Substitutions in a minibinder against single-stranded DNA-binding protein

Target, single-stranded DNA-binding protein: MVKRYSHTAIVTIQSCQLVKGEWVAGKPTEIEVAGQYYPSNSGQQLKRNVDGREFIVHGEFSTKARPVENARHIRIDSIALDVDIISWEPFQTHSVIYV

Starting minibinder: SEDEQERDFDALFREFLNAYLNGDRRRMIELLANLDVDSPHQMYFVVGDLIDAILEVLGIEDEGREAEIEAYLSSVKEDALVEWRRLRQ

Folding the sequences together gives this model.
Amino acid sequence: MVKRYSHTAIVTIQSCQLVKGEWVAGKPTEIEVAGQYYPSNSGQQLKRNVDGREFIVHGEFSTKARPVENARHIRIDSIALDVDIISWEPFQTHSVIYV
Amino acid sequence: SEDEQERDFDALFREFLNAYLNGDRRRMIELLANLDVDSPHQMYFVVGDLIDAILEVLGIEDEGREAEIEAYLSSVKEDALVEWRRLRQ
């Protein structure tokens, strides 16, 4: 079925732990996500996060995987992509990781 | 949930496959142009999945037939992108 997904991404998930009443970073985990990376046509697009910050989007990674909370980083070795995730947004039949 | 089923790939595929088998190009364009996507690249992604699903369901393994179906559905996708852009901007 997945003939057209030419990229396997490694997505890093950051967990949090409660230590002595304070939240601290937990051990990160990695998951494999199949999909397709598309660089932005102009190399720049502005996107606003839920907290109101604006970021320059350089590309999008489309996937059938559902968004995972606290996904922070994406790596696709085949195209030398290794960057922080801006957002992972659900759509009708798929989801998109913006970088 | 029922909302997830209505937005699920399987629901889209059933309607798209029926349109394809009936030669209903206008319906195929309508289904794609009304997809909840925010870039042409997402349209490319979804149409790729639809093509793969059609080829699998119909048991198409011949490279010539695959190329013909892909070319036809790519032309439908391009018309759908024109309509998608019109509807959103």
């Amino acid at each position: 079925m997945v003939k057209r997904y030419s990229h396997t991404a490694i997505v890093t998930i950051q967990s949090c732990q409660l230590v002595k009443g304070e939240w601290v970073a937990g051990k990160p985990t990695e998951i494999e996500v199949a999909g397709q990376y598309y660089p932005s046509n102009s190399g720049q697009q502005l996107k606003r996060n839920v907290d109101g910050r604006e970021f320059i989007v350089h590309g999008e990674f489309s996937t059938k995987a559902r968004p995972v909370e606290n996904a922070r980083h994406i790596r696709i070795d085949s195209i030398a992509l290794d960057v922080d995730i801006i957002s992972w947004e659900p759509f009708q039949t798929h989801s998109v990781i913006y970088v | 949930s029922e909302d997830e089923q209505e937005r699920d790939f399987d629901a889209l595929f059933r309607e798209f496959l029926n349109a394809y088998l009936n030669g209903d190009r206008r319906r195929m364009i309508e289904l794609l142009a009304n997809l909840d996507v925010d870039s042409p690249h997402q349209m490319y992604f979804v149409v790729g999945d639809l093509i793969d699903a059609i080829l699998e369901v119909l048991g198409i393994e011949d490279e010539g037939r695959e190329a013909e179906i892909e070319a036809y559905l790519s032309s439908v996708k391009e018309d759908a992108l024109v309509e998608w852009r019109r509807l959103r901007q």

All structures, and every gain, loss or lack of change in binding, were computed rather than measured.

1. The first round changed Phe45 to Asn in the binder's third helix, where the ring lay against target Tyr5, Gln36, Ser62, Thr63, Lys64 and His94. Predicted affinity decreased, and the starting design remained the running best. The variant could not be placed reliably on the target. A small polar amide probably could not cover the surface that the ring had covered.

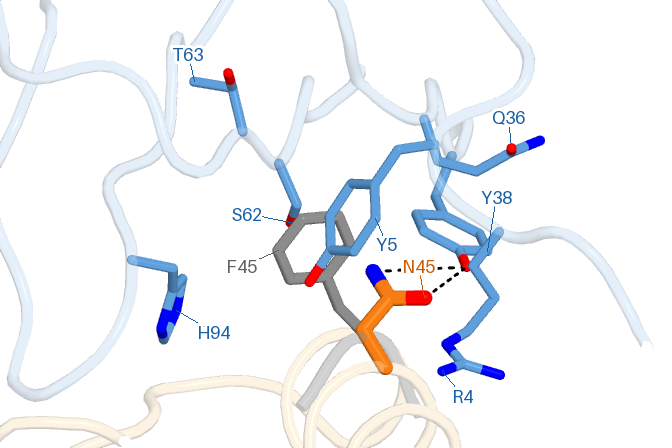
Phe45 to Asn, with the old side chain in gray, the new one in orange, and target residues including Tyr5, Gln36 and His94 in blue. Here and below, any dashes link polar atoms that lie close in one sampled model; the discussion ignores those that don't recur across predictions.

2. Gln42 to Phe, also in helix 3, replaced a residue that nestled against target Phe91, His94 and Val96 and hydrogen-bonded to His94 and Tyr98. The variant was expected to be a much weaker binder. Its binding mode was uncertain, but phenylalanine cannot make those hydrogen bonds and may have been too bulky for the site.

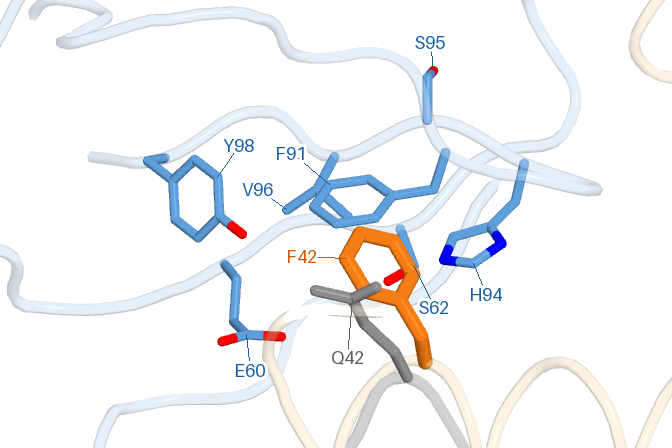
Gln42 to Phe, overlaid on the earlier pose, with target Phe91, His94, Val96 and Tyr98.

3. This round combined Glu4 to Leu in helix 1 with Glu56 to Leu in helix 3. Neither glutamate had a lasting contact with the target. Predicted affinity was essentially unchanged, and the pair was not kept. The leucines made no steady contacts either, which probably explains the indifference despite small shifts around binder Asp36 and Asp38.

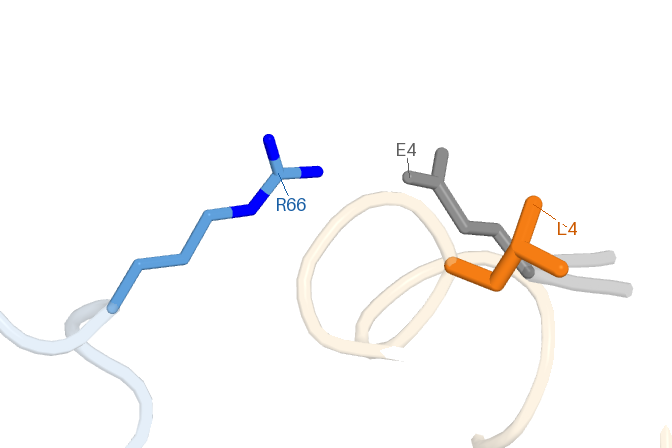
Glu4 to Leu, with target Arg66.

4. Asp36 to Glu, at a loop position with a backbone hydrogen bond to target Gln92, was paired with Phe45 to Ile, which removed the ring beside target Tyr5 and His94. The pair was computed to be unfavorable. No dependable pose emerged. Branched isoleucine may be a poor stand-in for a flat ring, though the loop substitution could share the blame.

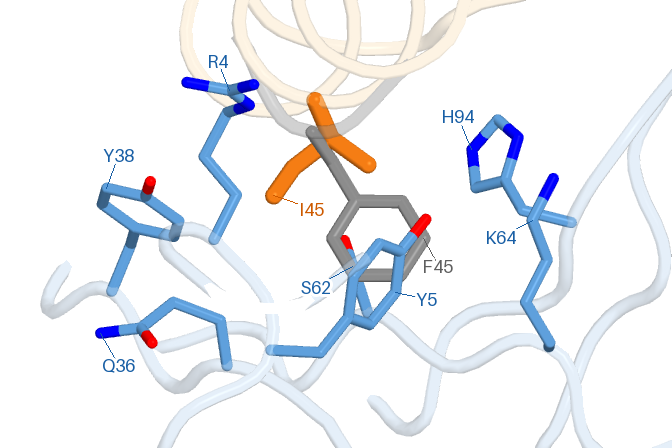
Phe45 to Ile, with target Tyr5, Gln36, Lys64 and His94.

5. Phe45 to His altered the same broad contact, alongside Glu56 to Val at a position with no steady target partner. The result was a poorer predicted binder, with no well-defined pose. The substitutions were not separated, but all three variants at position 45 were consistent with a preference for a large nonpolar ring.

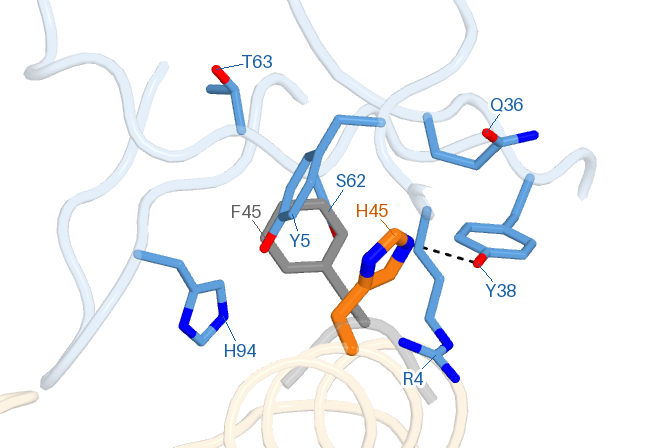
Phe45 to His, with target Tyr5, Ser62, Thr63 and His94.

6. His41 to Tyr changed a helix 3 residue that rested against target Tyr38. Predicted affinity stayed about level, so histidine was retained. Tyrosine reached target Glu60 as well as Tyr38. There seemed to be room for a larger ring, although the added contact brought no clear benefit.

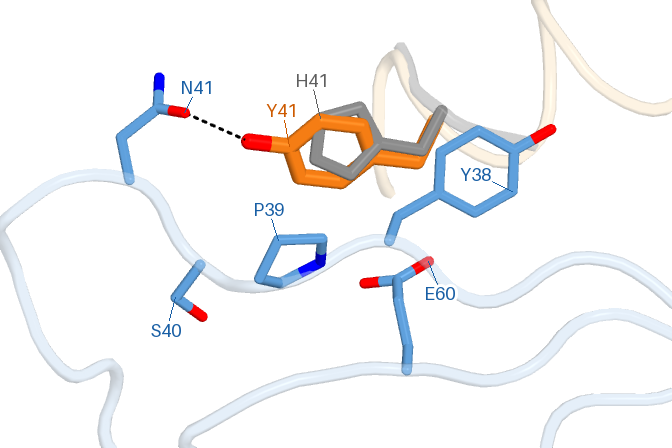
His41 to Tyr, with target Tyr38, Pro39 and Glu60.

7. Arg7 to Met, at a helix 1 position with no persistent target contact, came with Ser39 to Asp in the loop, where serine hydrogen-bonded to target Glu60. Predicted affinity decreased sharply. The pose was unresolved, but the likelier culprit was Asp39, which would replace a hydrogen-bond donor with a negative charge beside an acidic target residue.

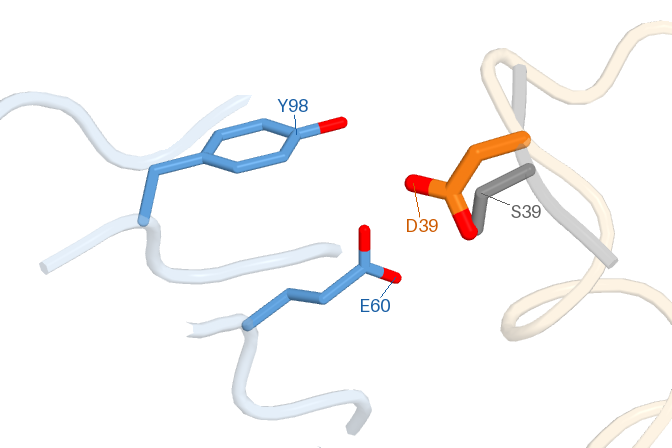
Ser39 to Asp, overlaid on the earlier pose, with target Glu60 and Tyr98.

8. His41 to Gly removed the ring that met target Tyr38. This was expected to hurt binding greatly, and the modelled complex was unreliable. Glycine offers no side chain for packing, and its flexibility may also have loosened helix 3.

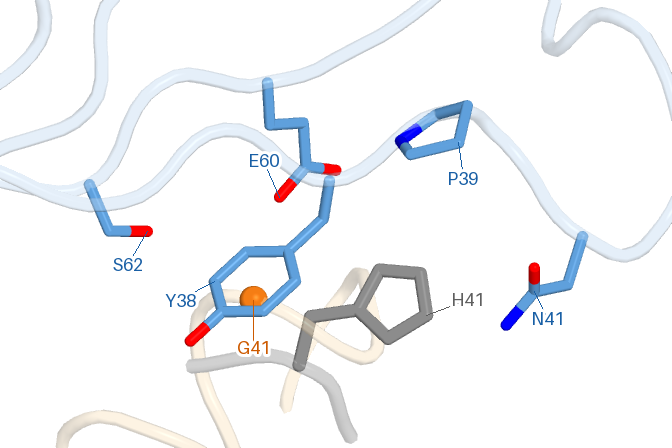
His41 to Gly, with target Tyr38, Glu60 and Ser62.

9. Leu35 to His changed a binder loop residue that only grazed target Gln92. The substitution was computed to be strongly unfavorable and left no trustworthy pose. So slight a contact does not explain the loss; perhaps leucine helped hold the binder's own loop in shape.

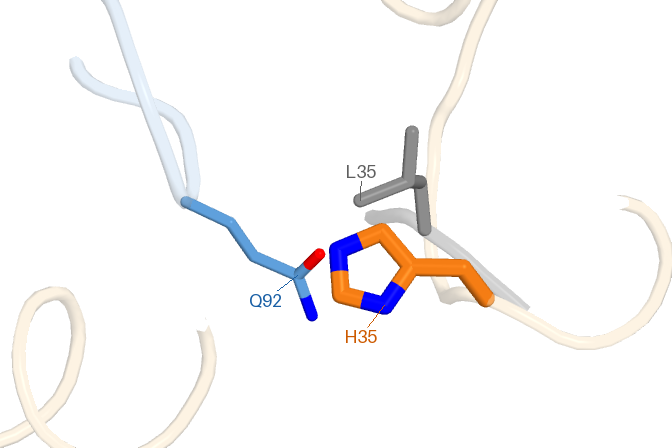
Leu35 to His, with target Gln92.

10. Asp52 to Val replaced a helix 3 residue that lay against target Arg4 and formed a salt bridge with it. Predicted affinity increased, and this variant became the running best. Valine still packed against Arg4, although the salt bridge was gone, as was another from binder Glu70 to the same arginine. Exposed salt bridges often contribute little because water competes for the charges, so nonpolar contact with the arginine's carbon chain may have been worth more.

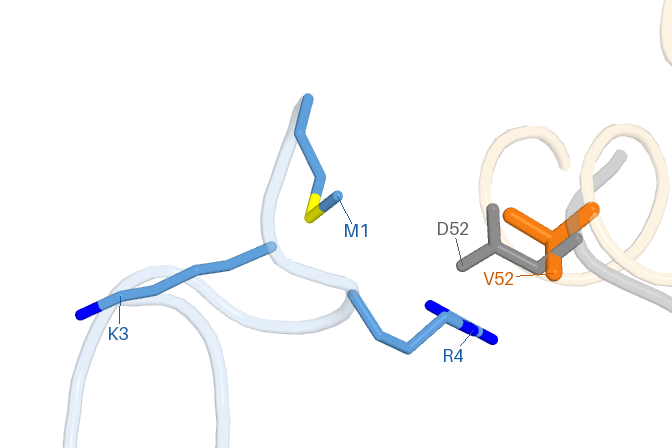
Asp52 to Val, with target Met1, Lys3 and Arg4.

11. With Val52 in place, Asp49 to Pro changed a helix 3 residue that formed salt bridges with target Arg4 and Lys64 and a hydrogen bond with target Tyr5. The variant was a far poorer predicted binder and could not be positioned with confidence. Proline cannot supply those polar interactions and may also have distorted the helix.

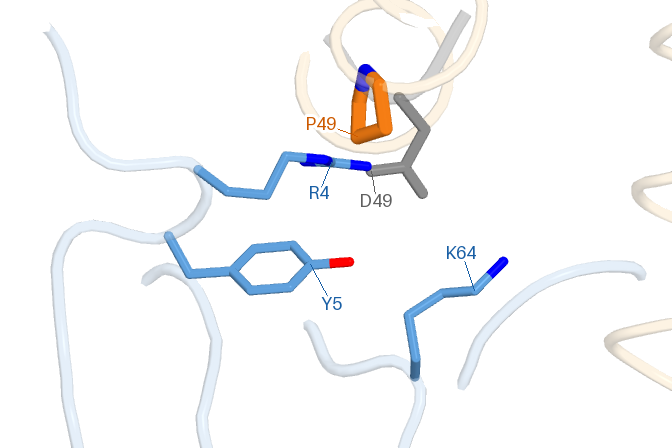
Asp49 to Pro, overlaid on the earlier pose, with target Arg4, Tyr5 and Lys64.

12. Asp49 to Ala put a methyl side chain at the same junction of target Arg4, Tyr5 and Lys64. Predicted affinity again decreased steeply, with no reliable pose. Because alanine suits helices well, the missing carboxylate was the simplest explanation for both results at this position. Unlike binder Asp52, this aspartate appeared to be needed for its polar contacts.

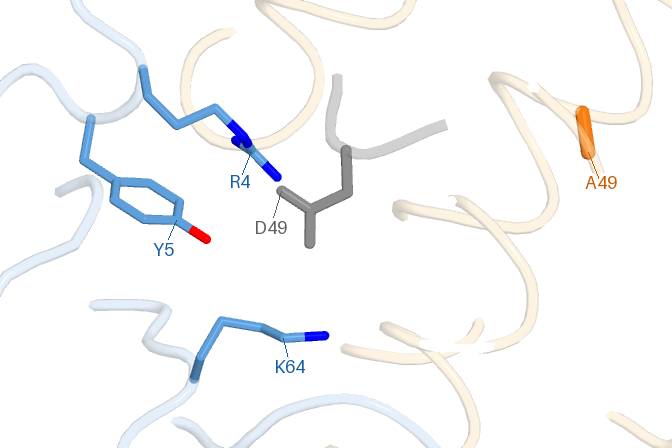
Asp49 to Ala, overlaid on the earlier pose, with target Arg4, Tyr5 and Lys64.

13. Asp38 to Ala was combined with His41 to Phe. The loop aspartate touched target Phe91, hydrogen-bonded to Tyr98 and formed a salt bridge with Lys47, while sitting near the target's acidic Glu60 and Glu89; the histidine met target Tyr38. The variant was expected to be a stronger binder, and both substitutions joined the running best. Ala38 kept the contact with target Phe91, Phe41 lay against target Tyr38 and Glu60, and binder Gln5 gained hydrogen bonds to target Arg66 and the Lys64 backbone. Relief of charge repulsion and broader ring packing were both plausible causes, but neither substitution was tested alone.

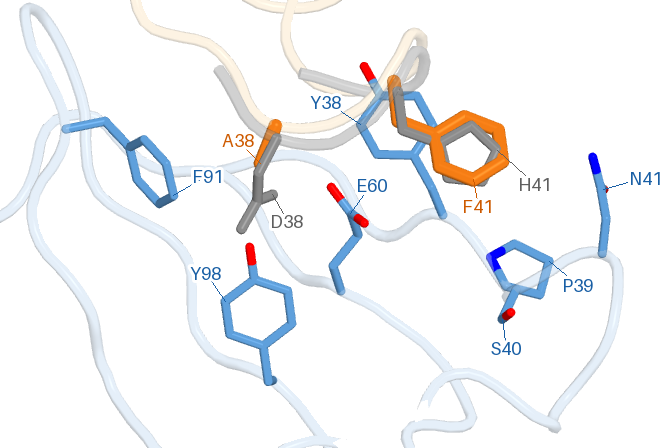
His41 to Phe and Asp38 to Ala, with target Tyr38, Glu60, Phe91 and Tyr98.

14. Phe9 to Asn in helix 1 accompanied Val52 to Gln. The phenylalanine had touched target Thr93, and the valine target Val2 and Arg4. Together the substitutions were expected to hurt binding, and they were dropped. Asn9 only brushed target Lys64, Gln52 found no steady partner, and binder Gln5 lost contacts with target Lys64, Thr93 and His94. Reduced nonpolar packing at either position could have been responsible.

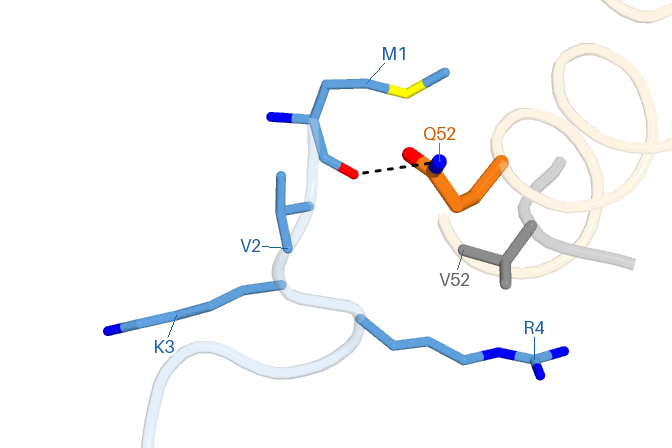
Val52 to Gln, with target Val2 and Arg4.

15. Asp8 to Thr changed a helix 1 residue that leaned on target Gln92. The substitution was computed to be favorable and entered the running best. Threonine touched both Gln92 and Thr93 of the target, while binder Asp36 gained contact with target Phe91 and binder Gln5 lost contact with target His94. Threonine's branched, uncharged side chain probably fitted this target loop better than a carboxylate.

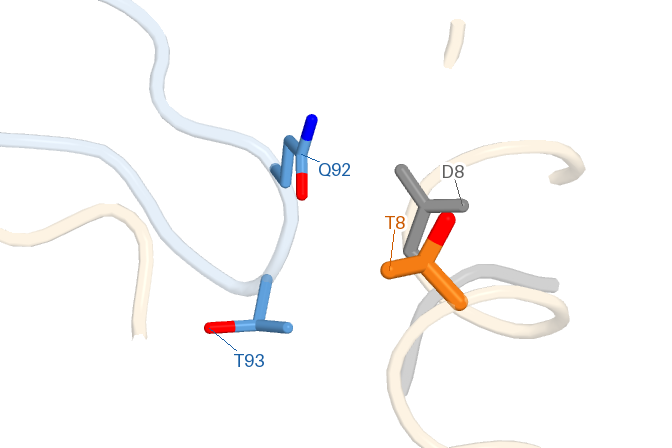
Asp8 to Thr, with target Gln92 and Thr93.

16. Gln5 to Tyr in helix 1 was paired with Phe41 to Gly. The glutamine hydrogen-bonded to target Arg66 and the Lys64 backbone and touched Thr93, while the phenylalanine covered target Tyr38 and Glu60. Predicted affinity decreased greatly. The new tyrosine packed against target Arg66, Gln92, Thr93 and His94 and hydrogen-bonded to the His94 backbone, but Gly41 scarcely reached the ring's former partners. As in round 8, losing the ring was a likely cause, although the tyrosine's own effect remained unknown.

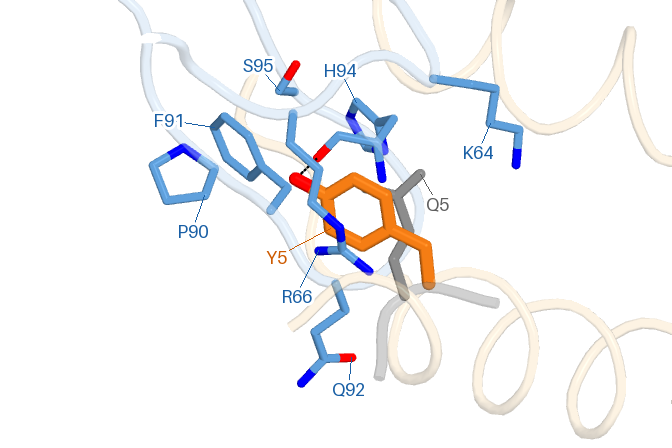
Gln5 to Tyr, with target Lys64, Arg66, Gln92 and His94.

17. Phe9 to Thr replaced a helix 1 ring that by now only skimmed target Lys64 and Thr93. The substitution was computed to be roughly neutral and was not carried forward. Threonine hydrogen-bonded to target Lys64, perhaps making up for the little packing lost. This tolerance hinted that Gln52 was the costlier substitution in round 14, though Asn9 need not behave like Thr9.

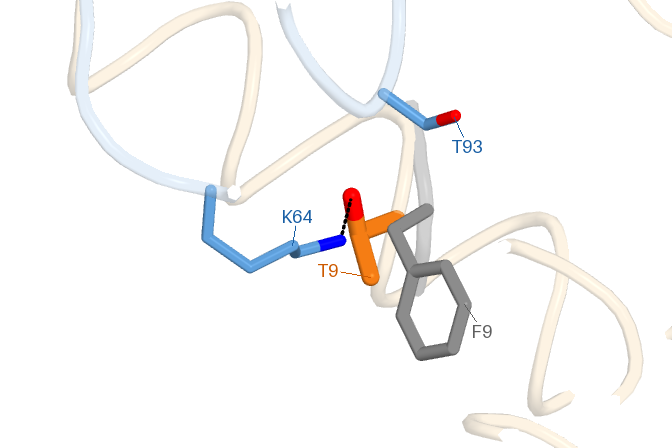
Phe9 to Thr, with target Lys64 and Thr93.

The best design overall came from round 15 and carried Asp8 to Thr, Asp38 to Ala, His41 to Phe and Asp52 to Val. It was expected to be a much stronger binder than the starting design, and its interface was modelled with confidence.

Final sequence: SEDEQERTFDALFREFLNAYLNGDRRRMIELLANLDVASPFQMYFVVGDLIVAILEVLGIEDEGREAEIEAYLSSVKEDALVEWRRLRQ

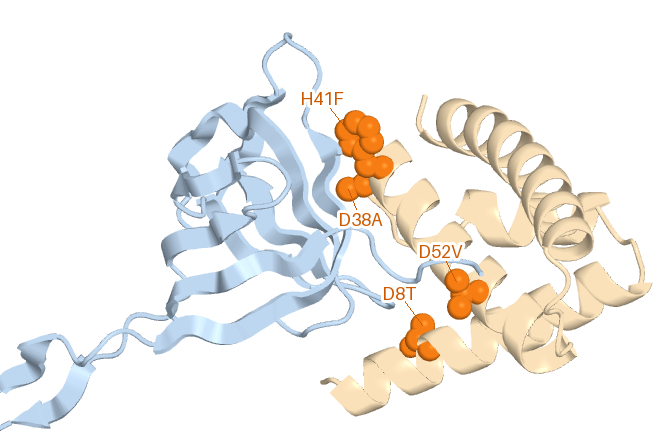
The final complex, with the target in pale blue, the binder in pale orange, and side chains that differ from the start as orange spheres.

The predictions favored an interface built on the binder's third helix. Position 41 called for a ring against target Tyr38, position 42 for a glutamine bonding to target His94 and Tyr98, and position 45 for a phenylalanine spanning the patch around target Tyr5 and His94. Position 49 did best with a carboxylate joining target Arg4, Tyr5 and Lys64, and position 52 with a small nonpolar side chain against target Arg4. Around this core, the favored design placed Thr8 against target Gln92 and Thr93, Gln5 against target Lys64 and Arg66, and uncharged Ala38 and Ser39 in the loop facing target Phe91 and Glu60.

The predictions argued against glycine at binder position 41, a bulky ring at 42, smaller side chains at 45, loss of the acid at 49, histidine in place of Leu35 and, probably, negative charge near target Glu60. Three of the four retained substitutions removed an aspartate, yet removing Asp49 was very costly, which suggested keeping a charge where several complementary target groups converge on it and no like charge is nearby.